# Editing a nanobody against a Bacillota helix-turn-helix protein

A methionine on one of the target's helices offered a flexible, nonpolar side chain amid a mix of hydrophobic and charged residues. The target was a helix-turn-helix domain-containing protein from Bacillota, possibly a single domain of it, and the binder was a nanobody. All structures and outcomes here were predicted by a model, and none was verified experimentally.

Target sequence: MINMDIEKEVENVNDVRTCNYNSLAMLSREEVAKLCLCHKDMVSMWIGLGMLQATKTSRGYAISQKELERFQEAYKGQDISNPVHAKEAFINMNKR

Starting nanobody: QVQLVESGGGLAQAGGSLRLSCAASGRTDSIDLSAWFRQPPGKEREFVAAGSWDGGETYYADSVKGRFTISRDNAKNTVYLQMNSLKPEDTAVYYCAASGSDYDDPYSPFQYWGQGTQVTVSS

Folding the sequences together gives this model.
């Protein structure tokens, strides 16, 4: 009796996990730019400087939602939308 | 105001070299950072290299690191991109960009842009 309830709950968990695949979606440079309220050329610079990690695919760069979250936390409170300040923030973080 | 004019583009063979120039004129004392971007045919513009205007610090995209060098001639207010070991995938329009630390515009990441110069690398 208890075991049958557990099996039904496992099936429901699988359905919930399938419904949550959007939270694992990779982001394009354009989507990151919209989320960060900046131009995608700035996102390209963040990737090129090594501030933001991206995977190169046949359709361009793909950024995980987890990496975007790490990036925003690492640079919180800093002005990284200005390219001069973004470069300085990256240097300071990597110097220690 | 600052004006940026690129030159030095053209046709090269794979394995060859080209040097791009970006001449800055006008109120260049407000510039702190210069950069090169490129737009390959049918693709979005991508970062290539950046350097501080004083010439002390340089940064490169992984795809060009070790092959391209950004440098500056203070006397001429000119930024260079030396491109060595060229590959067909380096074919693009190359843009020079520059910005000062006081620049803040949500619609453009860099304050000044050149018109672009075509680089074509044949196999």
């Amino acid at each position: 009796m208890i075991n049958m309830d557990i099996e039904k709950e496992v099936e429901n968990v699988n359905d919930v996990r399938t419904c949550n695949y959007n939270s694992l979606a990779m982001l394009s440079r354009e989507e990151v730019a919209k989320l960060c309220l900046c131009h995608k050329d700035m996102v390209s610079m963040w990737i090129g400087l090594g501030m933001l990690q991206a995977t190169k695919t046949s359709r361009g760069y793909a950024i995980s939602q987890k990496e975007l979250e790490r990036f925003q936390e690492a640079y919180k409170g800093q002005d990284i939308s200005n390219p001069v300040h973004a470069k300085e923030a990256f240097i300071n973080m990597n110097k220690r | 105001q600052v004006q940026l004019v690129e030159s030095g583009g053209g046709l090269a063979q794979a394995g060859g070299s080209l040097r791009l120039s970006c001449a800055a004129s006008g109120r260049t004392d407000s510039i702190d950072l210069s950069a090169w971007f490129r737009q390959p045919p049918g693709k979005e513009r991508e970062f290539v290299a950046a350097g501080s205007w004083d010439g002390g610090e340089t940064y490169y995209a992984d795809s060009v690191k070790g092959r391209f060098t950004i440098s500056r001639d203070n006397a001429k207010n000119t930024v260079y991109l030396q491109m060595n070991s060229l590959k067909p995938e380096d074919t693009a329009v190359y843009y020079c960009a520059a910005s000062g630390s006081d620049y803040d515009d949500p619609y453009s990441p860099f304050q000044y842009w050149g018109q672009g110069t075509q680089v074509t690398v044949s196999s």

Numbering runs sequentially along each chain, without an antibody scheme. Initially, the binder's Phe47 and Phe110 lay against that methionine, target Met45, while its framework residues Glu44 and Arg45 formed salt bridges with the target's Arg29, Lys40 and Asp41. Each step was compared with the incumbent, the best design up to that point.

## G100T + S101R

In the binder's CDR3, Gly100 grazed target Asn82 and Val84, and Ser101 rested on Val84. Replacing them with threonine and arginine was superior by the score, and both edits were kept. Neither new residue held a steady contact, so the interface left the gain unexplained.

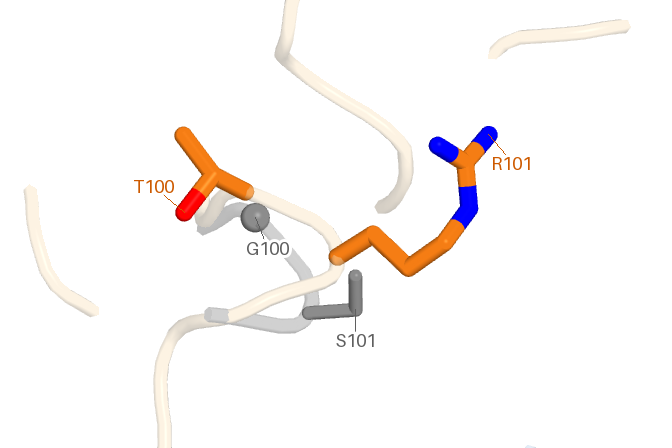
G100T and S101R, with the old binder superposed on the new pose, old side chains gray and new ones orange; target residues, blue in close-ups, are too distant to appear. In every panel, a dashed line is a polar contact in that particular model; the description keeps to bonds found in a majority of the models.

## Y103S

Tyr103, also in CDR3, had no persistent target contact in this incumbent. Serine underperformed in silico and was discarded. It made no lasting contact either, leaving the cause unclear.

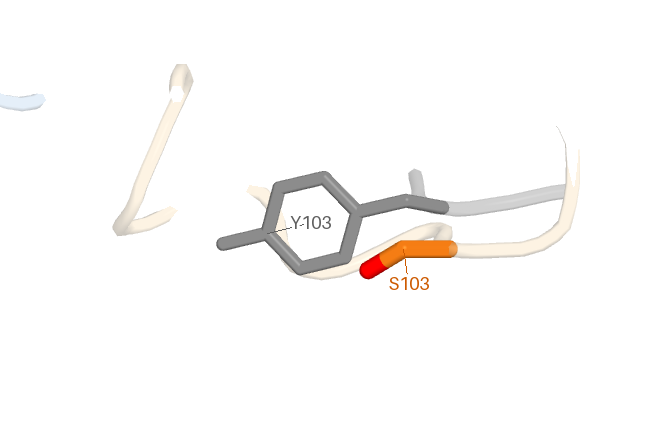
Y103S, with no target residue near enough to draw.

## S52F + G55E + E57S

In CDR2, Ser52 and Gly55 made no steady contact, while Glu57 sat near the like-charged target Glu88. The triple edit was predicted to bind better and became the incumbent. Phe52 packed against target Met45, Pro83, Val84 and Lys87, Glu55 paired with Lys87, and Ser57 stayed clear. Nonpolar burial, charge pairing and relieved repulsion could each have contributed.

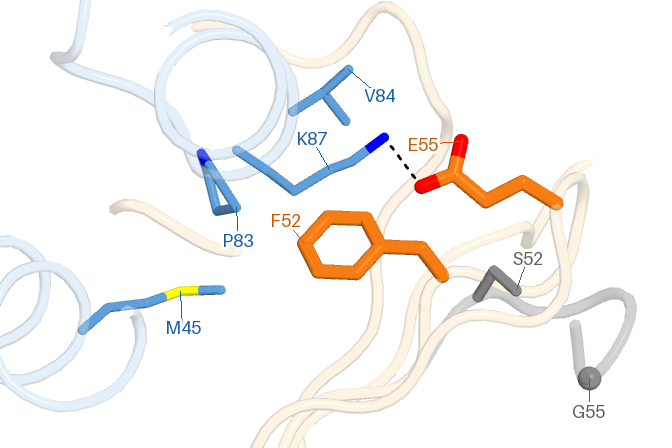
S52F and G55E by target Met45, Pro83, Val84 and Lys87, with the old binder superposed on the new pose.

## F52S + E55G

This step reverted Phe52, with its nonpolar packing, and Glu55, with its bridge to target Lys87, while leaving Ser57. The variant was far inferior by the score. Both positions lost their contacts, suggesting that the previous gain rested on one or both rather than on Ser57 alone.

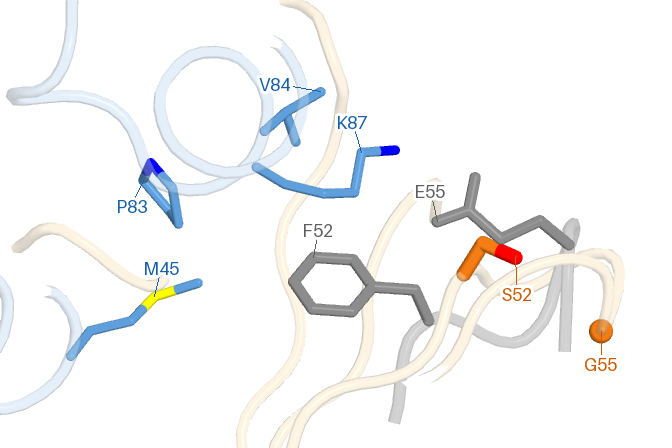
F52S and E55G beside target Met45, Pro83, Val84 and Lys87.

## R101T

The binder's Arg101 now lay on target Val84 and formed a salt bridge with Glu88. Threonine was predicted to be harmless but no improvement, so arginine stayed. Thr101 retained only the Val84 contact, implying that the bridge was dispensable.

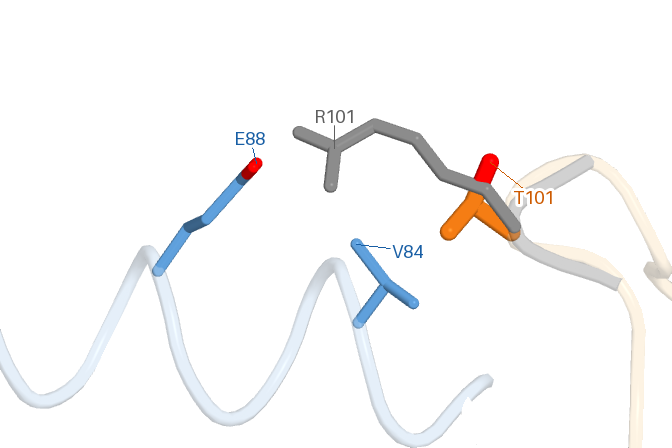
R101T with target Val84 and Glu88.

## S99G

Ser99 in CDR3 had no stable contact with the target. Glycine outperformed it in silico and was carried forward. Gly99 made no steady contact itself, but binder Leu33 gained target Val84 and Phe52 gained Leu49. Removing the side chain may have let the loops settle closer.

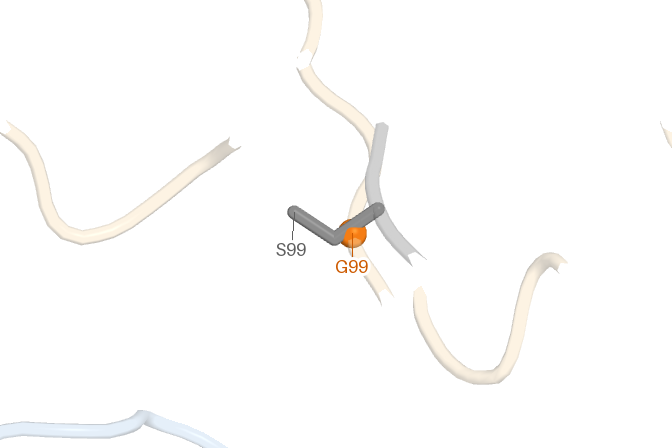
S99G, with no target residue within drawing range.

## Y59Q + Y103Q + F110L

Tyr59 in CDR2 covered target Leu49, Lys87 and Phe90. In CDR3, Tyr103 made a backbone hydrogen bond to Asn82, and Phe110 lay against Met45 and Pro83. With all three replaced, the binder was much less likely to bind, by the model, and was rejected. It could not be placed reliably on the target. Lost aromatic packing was a plausible cause, though no edit could be singled out.

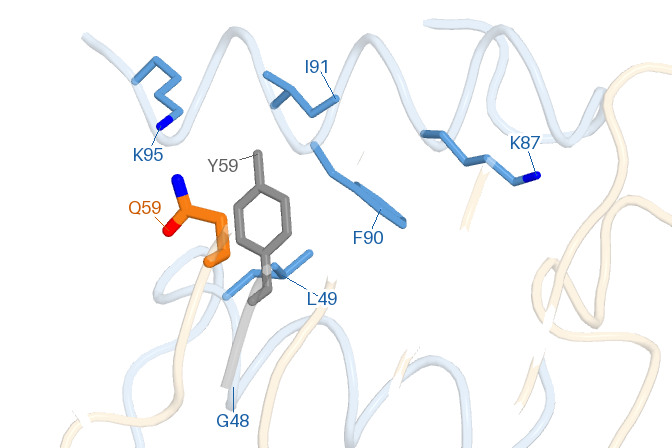
Y59Q among target Gly48, Leu49, Lys87, Phe90, Ile91 and Lys95.

## F52W

The binder's Phe52 was nestled among target Met45, Leu49, Pro83, Val84 and Lys87. Tryptophan was predicted to be very harmful and was dropped. Trp52 reached only Val84, probably because its larger ring did not fit the space.

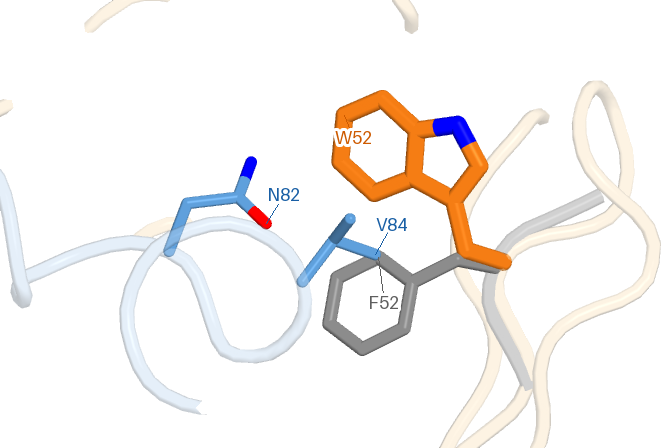
F52W near target Asn82 and Val84, with the old binder superposed on the new pose.

## P106F

Pro106 in CDR3 only brushed target His39. Phenylalanine performed about equally in silico, and proline remained. The new ring lay on target Leu37 and Cys38, but extra packing against this loop apparently added little.

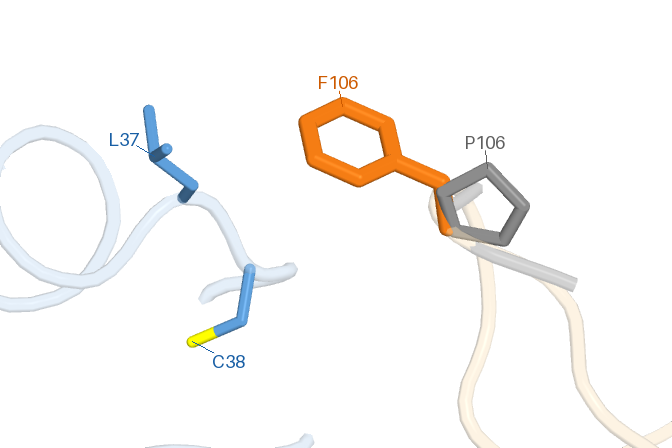
P106F with target Leu37 and Cys38.

## E55D

The binder's Glu55 was paired with target Lys87. Shortening it to aspartate made essentially no difference by the score, and the incumbent stood. Asp55 kept the bridge and binder Asp54 formed another, so the flexible lysine seemed to accommodate either acid.

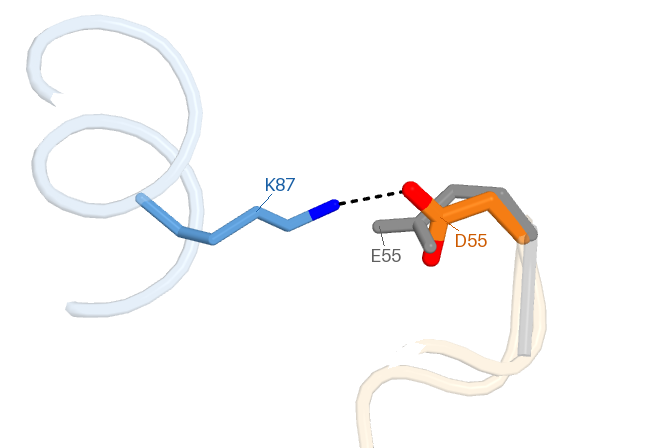
E55D with target Lys87.

## F52Y

Here Phe52, still seated between target Met45, Leu49, Pro83, Val84 and Lys87, became tyrosine. The variant was predicted to bind far worse and was set aside. The pose shifted, Tyr52 held no steady contact, and Glu55 lost its bridge. The added hydroxyl presumably found neither room nor a partner in this nonpolar patch.

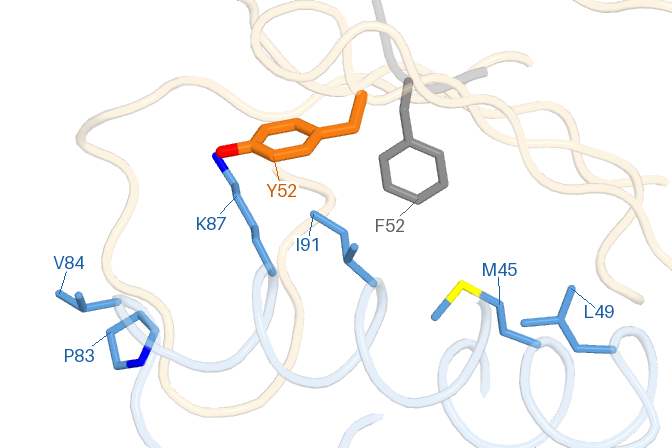
F52Y amid target Met45, Leu49, Pro83, Val84, Lys87 and Ile91.

## L33Q + D54G + Y103H

Leu33 in CDR1 touched target Pro83 and Val84, Asp54 in CDR2 lay near the like-charged Glu88, and Tyr103 made its backbone bond to Asn82. The combination underperformed badly in silico and was not retained. Gln33 kept only Pro83, Gly54 made no steady contact, and His103 preserved the bond. A polar amide may have suited the hydrophobic patch poorly, but the edits were not separated.

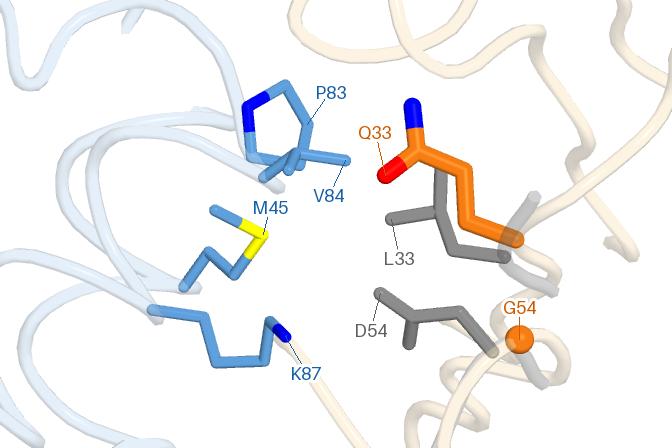
L33Q and D54G near target Met45, Pro83, Val84 and Lys87.

## T100Q + R101Y

In CDR3, Thr100 skimmed target Asn82, while Arg101 engaged Val84 and Glu88. The double edit proved markedly inferior by the score and was discarded. Gln100 had no steady contact, and Tyr101 touched Val84 and made a backbone bond to Asn82. Because Thr101 had given up the Glu88 bridge harmlessly, altered loop shape or crowding seemed a likelier cause than lost charge.

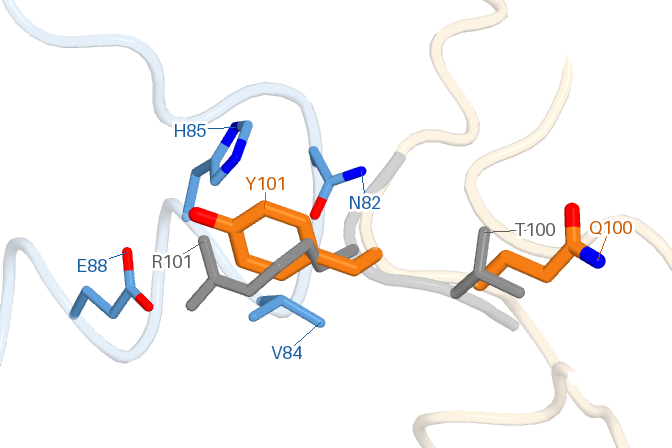
T100Q and R101Y beside target Asn82, Val84, His85 and Glu88.

## E55W

Tryptophan replaced Glu55, the CDR2 partner of target Lys87. By the model, the variant was far less likely to bind, and glutamate stayed. No dependable pose emerged. Since the Gly55 variant had kept a pose without the bridge, the ring's bulk may have compounded the loss of charge.

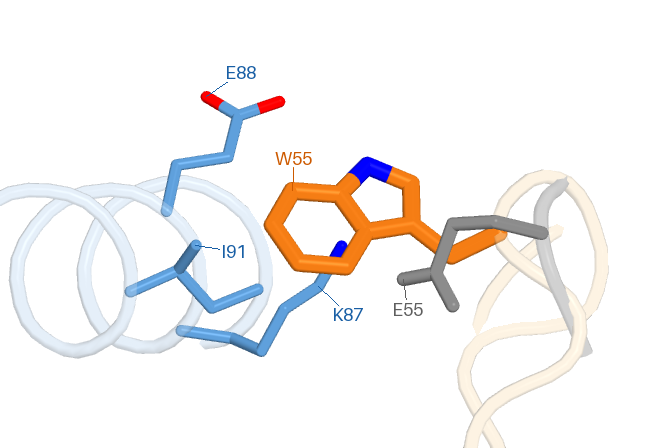
E55W, superposed on the earlier design's pose, by target Lys87, Glu88 and Ile91.

## P109S

Pro109 in CDR3 rested against target His39, Asp41, Met42 and Pro83. Serine was predicted to be harmful and was rejected. It gained a hydrogen bond to Asp41 but lost Pro83, and binder Phe52 lost Leu49. The bond apparently did not compensate for proline's rigidity and nonpolar surface.

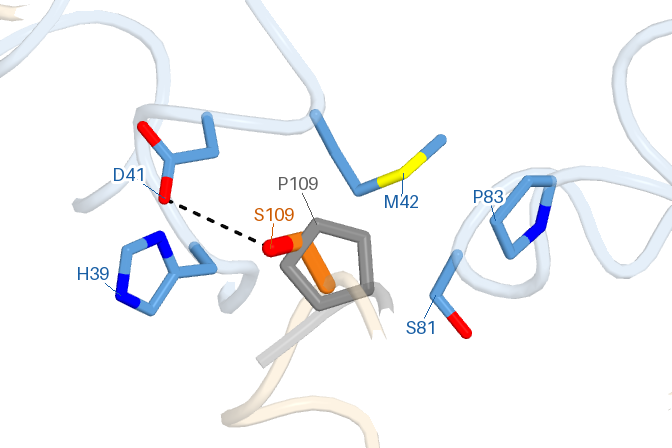
P109S with target His39, Asp41, Met42, Ser81 and Pro83.

## Y103S

The edit from the second step recurred, now with Tyr103 making a backbone bond to target Asn82. This time serine was superior by the score and was adopted. Ser103 kept that bond, binder Pro106 gained packing on Cys38 and a backbone bond with His39, and Asp54 paired with Lys87. The reversal suggested that serine's value depended on the intervening edits, perhaps through the conformation of CDR3.

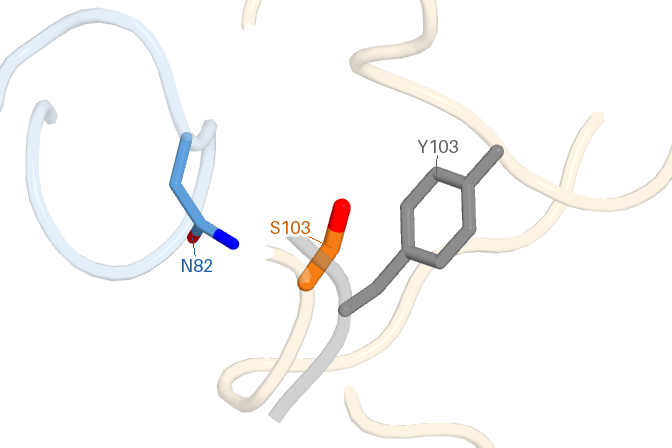
Y103S with target Asn82.

## The resulting design and the target's preferences

The best design carried S52F + G55E + E57S + S99G + G100T + S101R + Y103S. It was predicted to bind far better than the starting nanobody, with a confidently modelled interface.

Final nanobody: QVQLVESGGGLAQAGGSLRLSCAASGRTDSIDLSAWFRQPPGKEREFVAAGFWDEGSTYYADSVKGRFTISRDNAKNTVYLQMNSLKPEDTAVYYCAAGTRDSDDPYSPFQYWGQGTQVTVSS

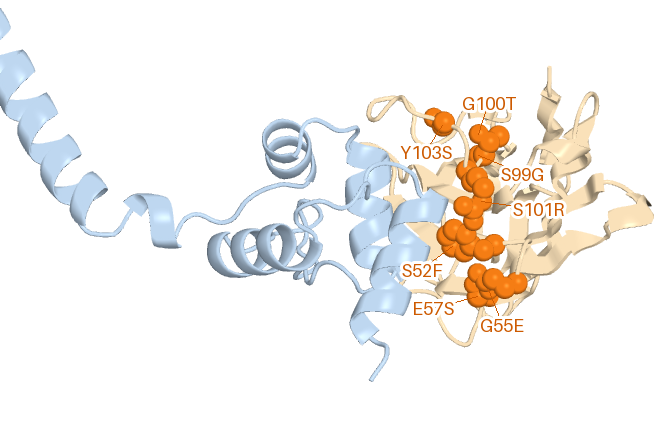
The final complex, with the target pale blue, the binder pale orange and side chains that differ from the start as orange spheres.

The predictions favored a nonpolar core over target Met45, Leu49, Pro83 and Val84, with phenylalanine at binder position 52 and proline at 109. Leu33, Tyr59 and Phe110 also lined this core, although they were changed only in combinations. At the rim, target Lys87 suited either acid at binder position 55. The unedited framework supplied Phe47 against Met45 and salt bridges to target Arg29, Lys40 and Asp41.

In CDR3, the model favored glycine at 99, accepted arginine or threonine at 101, and preferred serine at 103 only in the later background, where backbone bonds linked the loop to target Asn82. The predictions argued against tryptophan or tyrosine at 52, tryptophan at 55, serine at 109, glutamine at 100 together with tyrosine at 101, and removing several aromatic rings at once.